A tryptophan on a strand near the N-terminus marked one end of the binding site on the target, a plasmid stabilization protein from Flavobacteriales. The rest of the site was helical, with hydrophobic side chains set among acidic ones. The binder was a nanobody (VHH). Every structure here was predicted, and every binding outcome was inferred from those predictions rather than measured.

Target sequence: MEIVWSKEILRNYLGVLDYLFEHWSVKEIESFENTFDNLIARIKEHKEICPKSLLLNYRKCLIDKNNSLIYQEVNDVIFLIAIIDNKSLHQY

Starting nanobody: EVQVVESGGGLVQPGGSLRLSCAASGFTFDDILLYMGWYRQAPGNQHERVAIIIKNGRTAYPDSVKGRFTISRDNAKNTGYLQMNSLKSEDTAVYYCATRVIHLRVAAETYWGQGTQVTVSS

Numbering runs sequentially along each chain and follows no antibody scheme. In the starting model, the nanobody's CDR3 made backbone hydrogen bonds to target Ile3 and Trp5, and also reached Tyr13, Glu33 and Asp37. CDR1 lay against target Tyr13, Leu14 and Glu33, while CDR2 covered Asp18 and Phe21. Each candidate was made from the best design so far and compared with it, and only improvements were carried forward.

T59M, in CDR2, left predicted binding unchanged. Threonine only grazed target Phe21, and the longer methionine did no more. Elsewhere, binder Ile102 lost its packing against target Leu10.

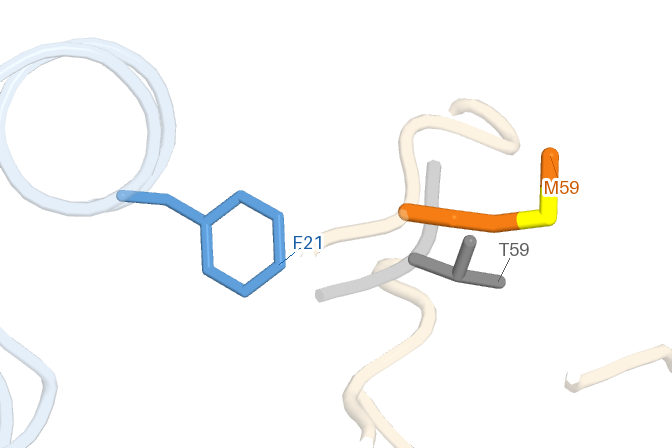
T59M beside target Phe21, with the old side chain in gray, the new one in orange and target residues in blue. Throughout, dashed lines are the polar contacts of just the one model drawn; only those that persist from model to model count as bonds in the text.

R100Y, in CDR3, reduced predicted binding. Arginine had hydrogen-bonded to target Tyr13, rested against Glu33 and formed salt bridges with Glu33 and Asp37. Tyrosine could not be placed reliably, but a neutral ring cannot make salt bridges, which probably accounted for the loss.

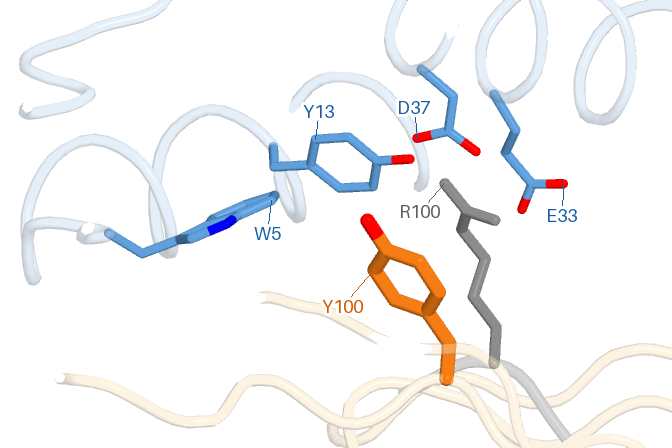
R100Y with target Trp5, Tyr13, Glu33 and Asp37.

With R58K in CDR2, predicted binding stayed about the same. Arginine had paired with target Asp18 and lain against Phe21. Lysine gave up the ring contact but formed salt bridges with both Asp18 and Glu22, suggesting that either positive side chain suited this acidic patch.

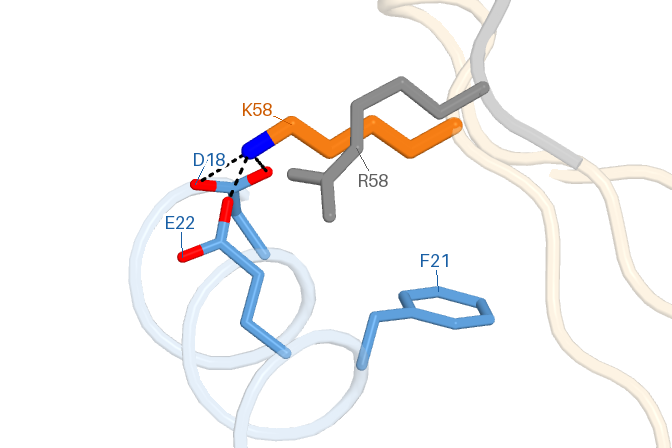
R58K among target Asp18, Phe21 and Glu22.

The CDR3 change L104W made no appreciable difference to predicted binding. Leucine's backbone hydrogen bond with target Trp5 gave way to tryptophan packing against Val4. Binder Arg58 also lost its salt bridge to target Asp18, and binder Arg100 its contacts with Glu33. The contacts did not explain why these losses were tolerated.

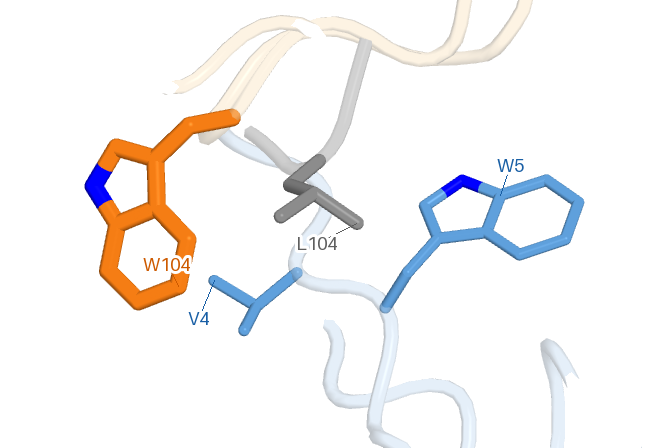
L104W next to target Val4 and Trp5.

Y35H, in CDR1, improved predicted binding and was carried forward. Both tyrosine and histidine hydrogen-bonded to target Glu33 and packed against it. Elsewhere, binder Arg58 gained a hydrogen bond to the backbone of target Asp18, while binder Ile102 came away from Leu10. The smaller polar ring may have fitted more easily beside the glutamate, although the contacts alone did not establish this.

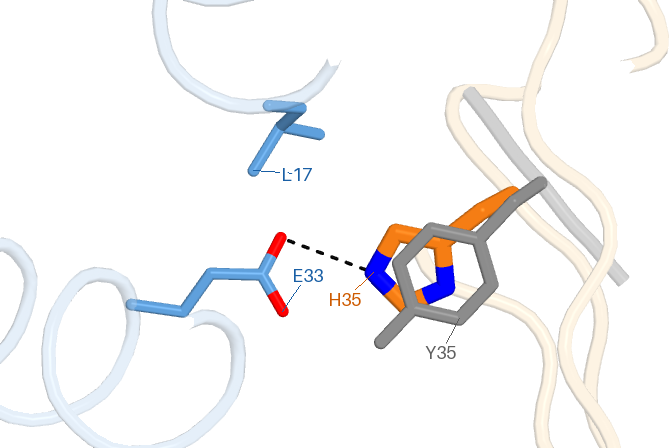
Y35H with target Leu17 and Glu33.

A60L, in CDR2 of the His35 design, left predicted binding unchanged. Alanine touched target Phe21, and leucine extended that contact to Val26. The additional hydrophobic surface brought no evident benefit.

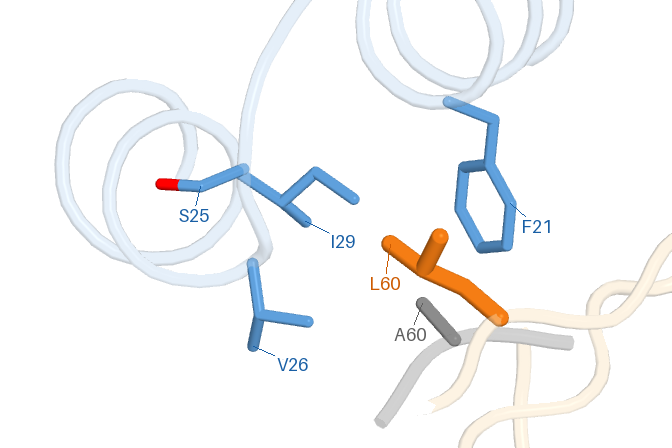
A60L near target Phe21, Ser25, Val26 and Ile29.

The R100N candidate showed greatly reduced predicted binding. It removed the CDR3 arginine that linked target Tyr13, Glu33 and Asp37, and the model gave no dependable position for its replacement. Asparagine can donate hydrogen bonds, but it probably lacked the reach and charge needed for the two carboxylates.

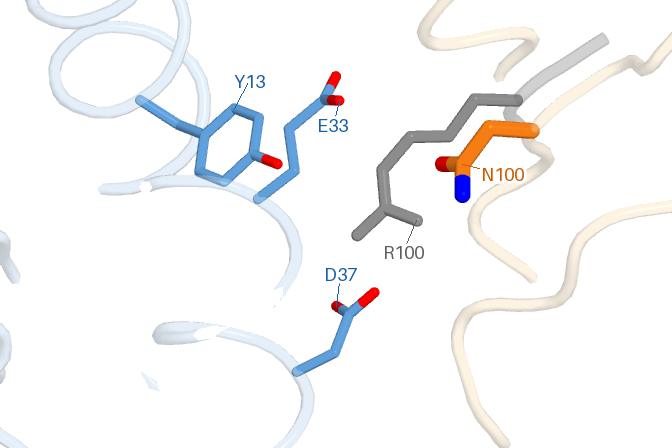
R100N with target Tyr13, Glu33 and Asp37.

After I32L in CDR1, predicted binding was essentially unchanged. Both isomers rested against target Leu10, as might be expected of such similar side chains. Binder Ile102 and Leu104 gained contact with that leucine too, while binder Arg58 lost its hydrogen bond to the target Asp18 backbone.

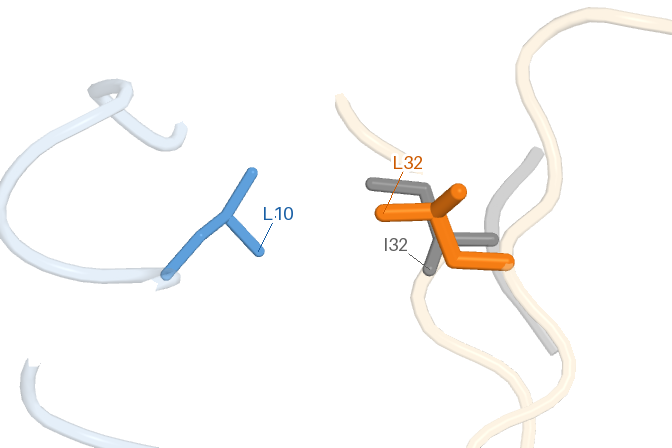
I32L beside target Leu10.

A108W, in CDR3, neither improved nor reduced predicted binding. Alanine had packed against target Trp5, and tryptophan reached Tyr13 and Phe36 as well, while binder Pro62 gained contact with target Val26. However, binder Arg100 lost its hydrogen bond to Tyr13 and its packing and salt bridge with Glu33. The new hydrophobic contacts may have been offset by the disturbance to this polar network.

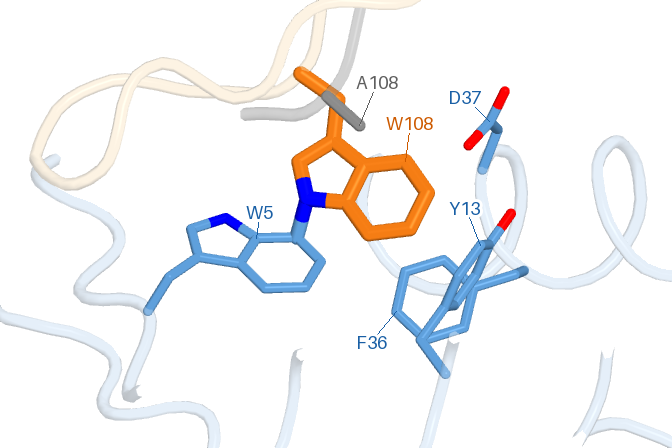
A108W among target Trp5, Tyr13, Phe36 and Asp37.

For the CDR2 candidate T59V, predicted binding held steady. Valine, like threonine, only brushed target Phe21, and binder Arg58 lost its hydrogen bond to the target Asp18 backbone. Together with the methionine result, this suggested that position 59 was peripheral.

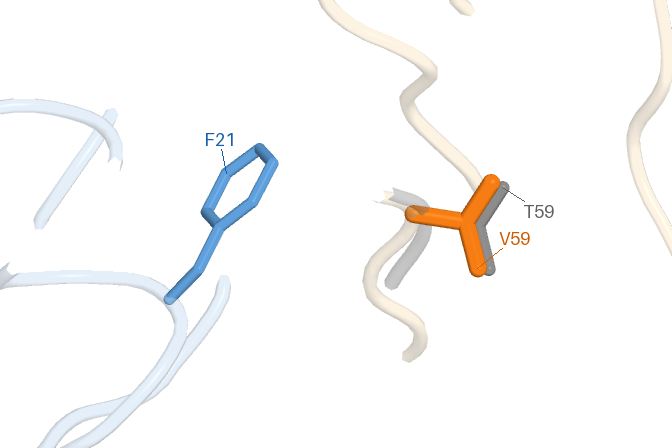
T59V near target Phe21.

L104I left predicted binding where it was. Isoleucine kept this CDR3 position's backbone hydrogen bond with target Trp5 but lacked leucine's packing against it, and binder Ile102 regained contact with target Leu10. A bond made through the backbone can survive a change of side chain, which may explain the tolerance.

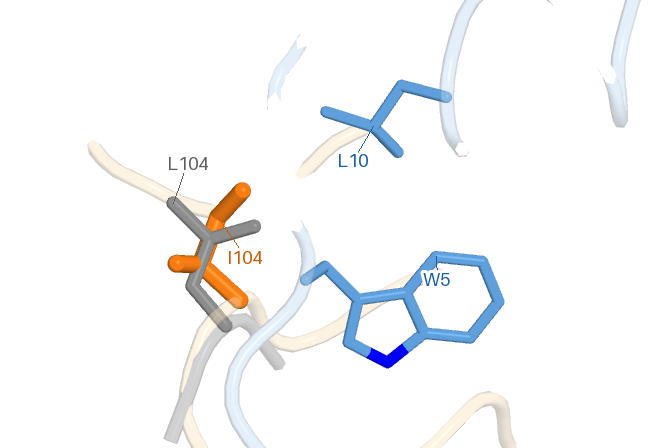
L104I with target Trp5 and Leu10.

With A60D in CDR2, predicted binding improved, and Asp60 joined His35 in the best design so far. Aspartate contacted target Val26 as well as the Phe21 that alanine had touched. Binder Ile52 shifted from target Phe21 to Val26, and binder Ile102 gained contact with Tyr13. Meanwhile, binder Leu34 left target Leu14, and binder Asn56 lost its hydrogen bond to Asp18. Leucine at position 60 had reached the same two residues without benefit, so that packing did not explain the result. The wider rearrangement may have mattered more.

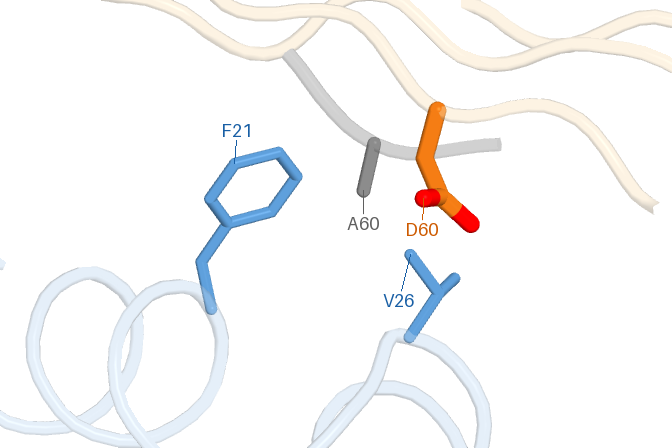
A60D beside target Phe21 and Val26.

The CDR3 change R105N reduced predicted binding. Arginine had formed a salt bridge with target Glu2, whereas the shorter, neutral asparagine scarcely reached Glu2 or Ile3. A new hydrogen bond from the backbone of binder Val106 to target Trp5 apparently did not make up for the missing charge pair.

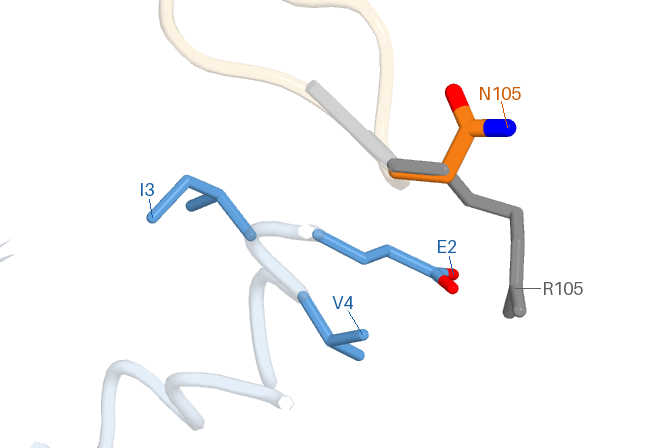
R105N along target Glu2, Ile3 and Val4.

V106G, in CDR3, greatly improved predicted binding and was kept alongside His35 and Asp60. Valine had made a backbone hydrogen bond with target Ile3 in the starting model, but hardly touched it in the best design so far. Glycine made that bond and another from its backbone to target Trp5, and the backbone of binder His103 also bonded to Trp5. Removing the branched side chain probably let the loop bend and settle closer to the target strand.

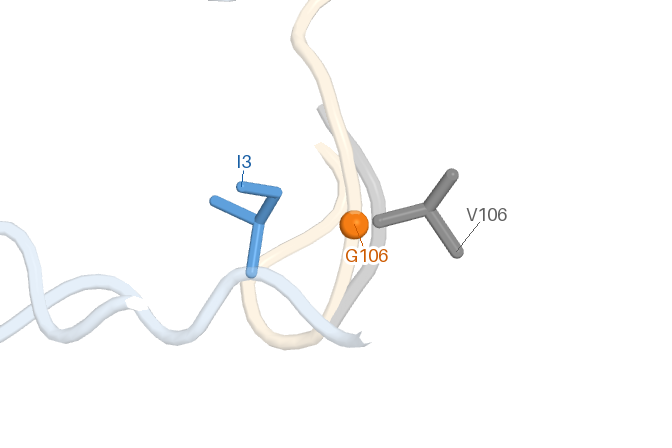
V106G next to target Ile3.

I54Y, in CDR2, had little effect on predicted binding. Tyrosine retained isoleucine's contact with target Phe21 and added Ile29. Binder Asp60 lost contact with Phe21, and binder Leu34 moved from target Tyr13 to Leu17, so the larger ring seemed mainly to redistribute the packing.

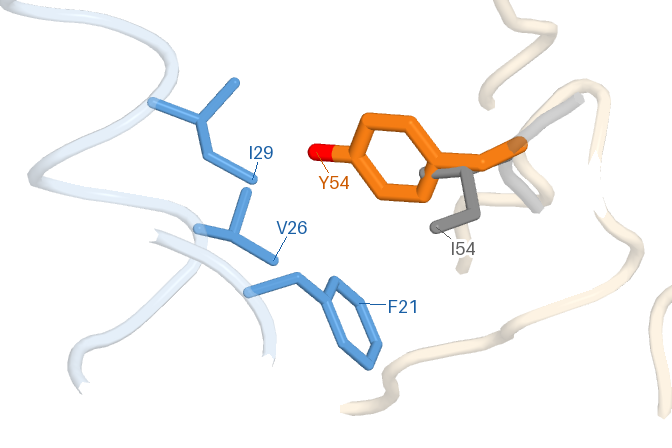
I54Y among target Phe21, Val26 and Ile29.

In the R100W candidate, predicted binding was sharply reduced. Tryptophan made only glancing contact with target Glu33, replacing none of the CDR3 arginine's bonds to Tyr13, Glu33 and Asp37. Binder Leu34 and His35 also lost their packing against target Tyr13 and Glu33, respectively, and framework Tyr39 lost a hydrogen bond to target Glu30. As with tyrosine and asparagine, the missing positive charge was a likely cause, here perhaps compounded by bulk.

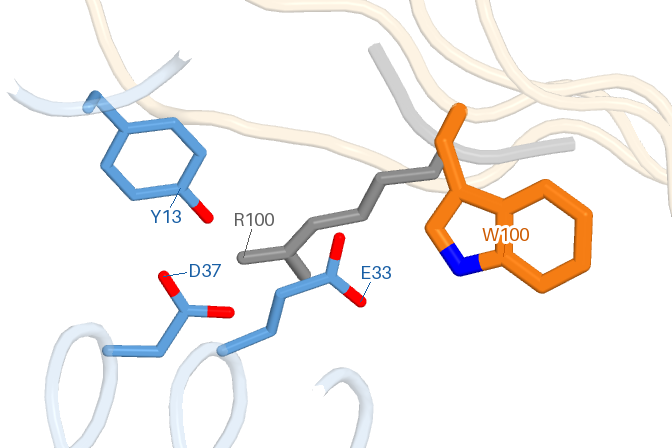
R100W with target Tyr13, Glu33 and Asp37.

L104Y, in CDR3, reduced predicted binding. Tyrosine kept the backbone hydrogen bond with target Trp5 but lost leucine's packing there. Binder His103 also lost its bond to Trp5, although binder Arg105 gained packing against target Glu2 and Val4. Size alone was an unlikely explanation, since tryptophan had been tolerated in the starting design. The loop containing Gly106 may have been more sensitive to changes here.

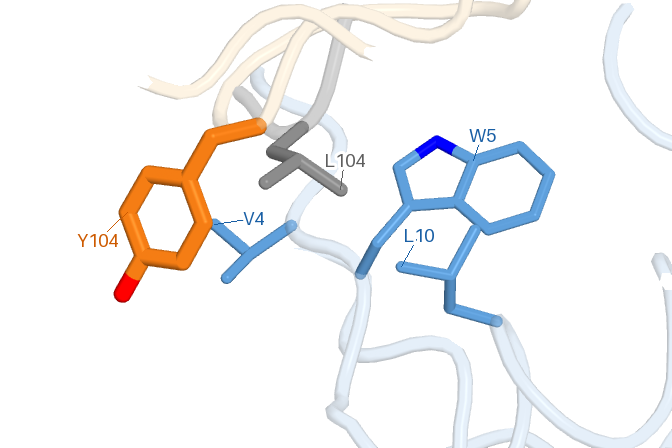
L104Y near target Val4, Trp5 and Leu10.

The best design overall carried Y35H, A60D and V106G. Its predicted binding was greatly improved over the start, and its interface was modelled with confidence.

Final nanobody: EVQVVESGGGLVQPGGSLRLSCAASGFTFDDILLHMGWYRQAPGNQHERVAIIIKNGRTDYPDSVKGRFTISRDNAKNTGYLQMNSLKSEDTAVYYCATRVIHLRGAAETYWGQGTQVTVSS

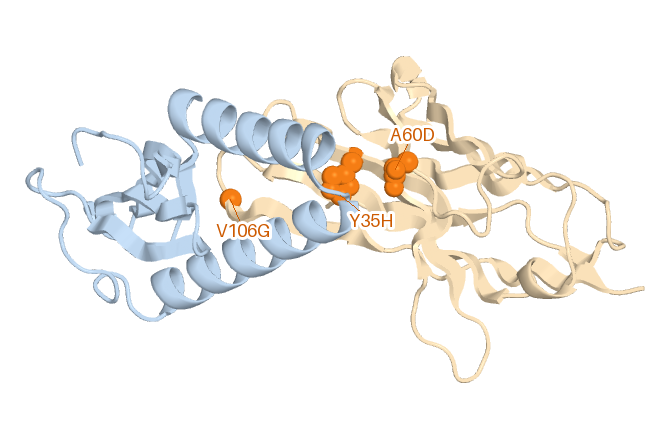
The whole final complex, with the target in pale blue, the binder in pale orange and the side chains that differ from the start as orange spheres.

Against this target, the predictions favored a CDR3 whose backbone could hydrogen-bond to target Ile3 and Trp5, with glycine at binder position 106 and an aliphatic residue such as leucine at 104. They also favored positive side chains facing the target's acids: Arg100 for Glu33 and Asp37, Arg105 for Glu2, and arginine or lysine at 58 for Asp18 and Glu22. Histidine was preferred to tyrosine at binder position 35, beside target Glu33, and aspartate to alanine or leucine at 60. Binder Ile32, Leu34, Ile52, Ile54 and Ile102 supplied hydrophobic cover for target Trp5, Leu10, Tyr13, Phe21 and Val26.

The changes to avoid were neutral replacements for binder Arg100 or Arg105, and tyrosine at 104 in the loop containing Gly106. Larger hydrophobic or aromatic side chains at binder positions 54, 59, 60 and 108 were tolerated but offered no predicted gain.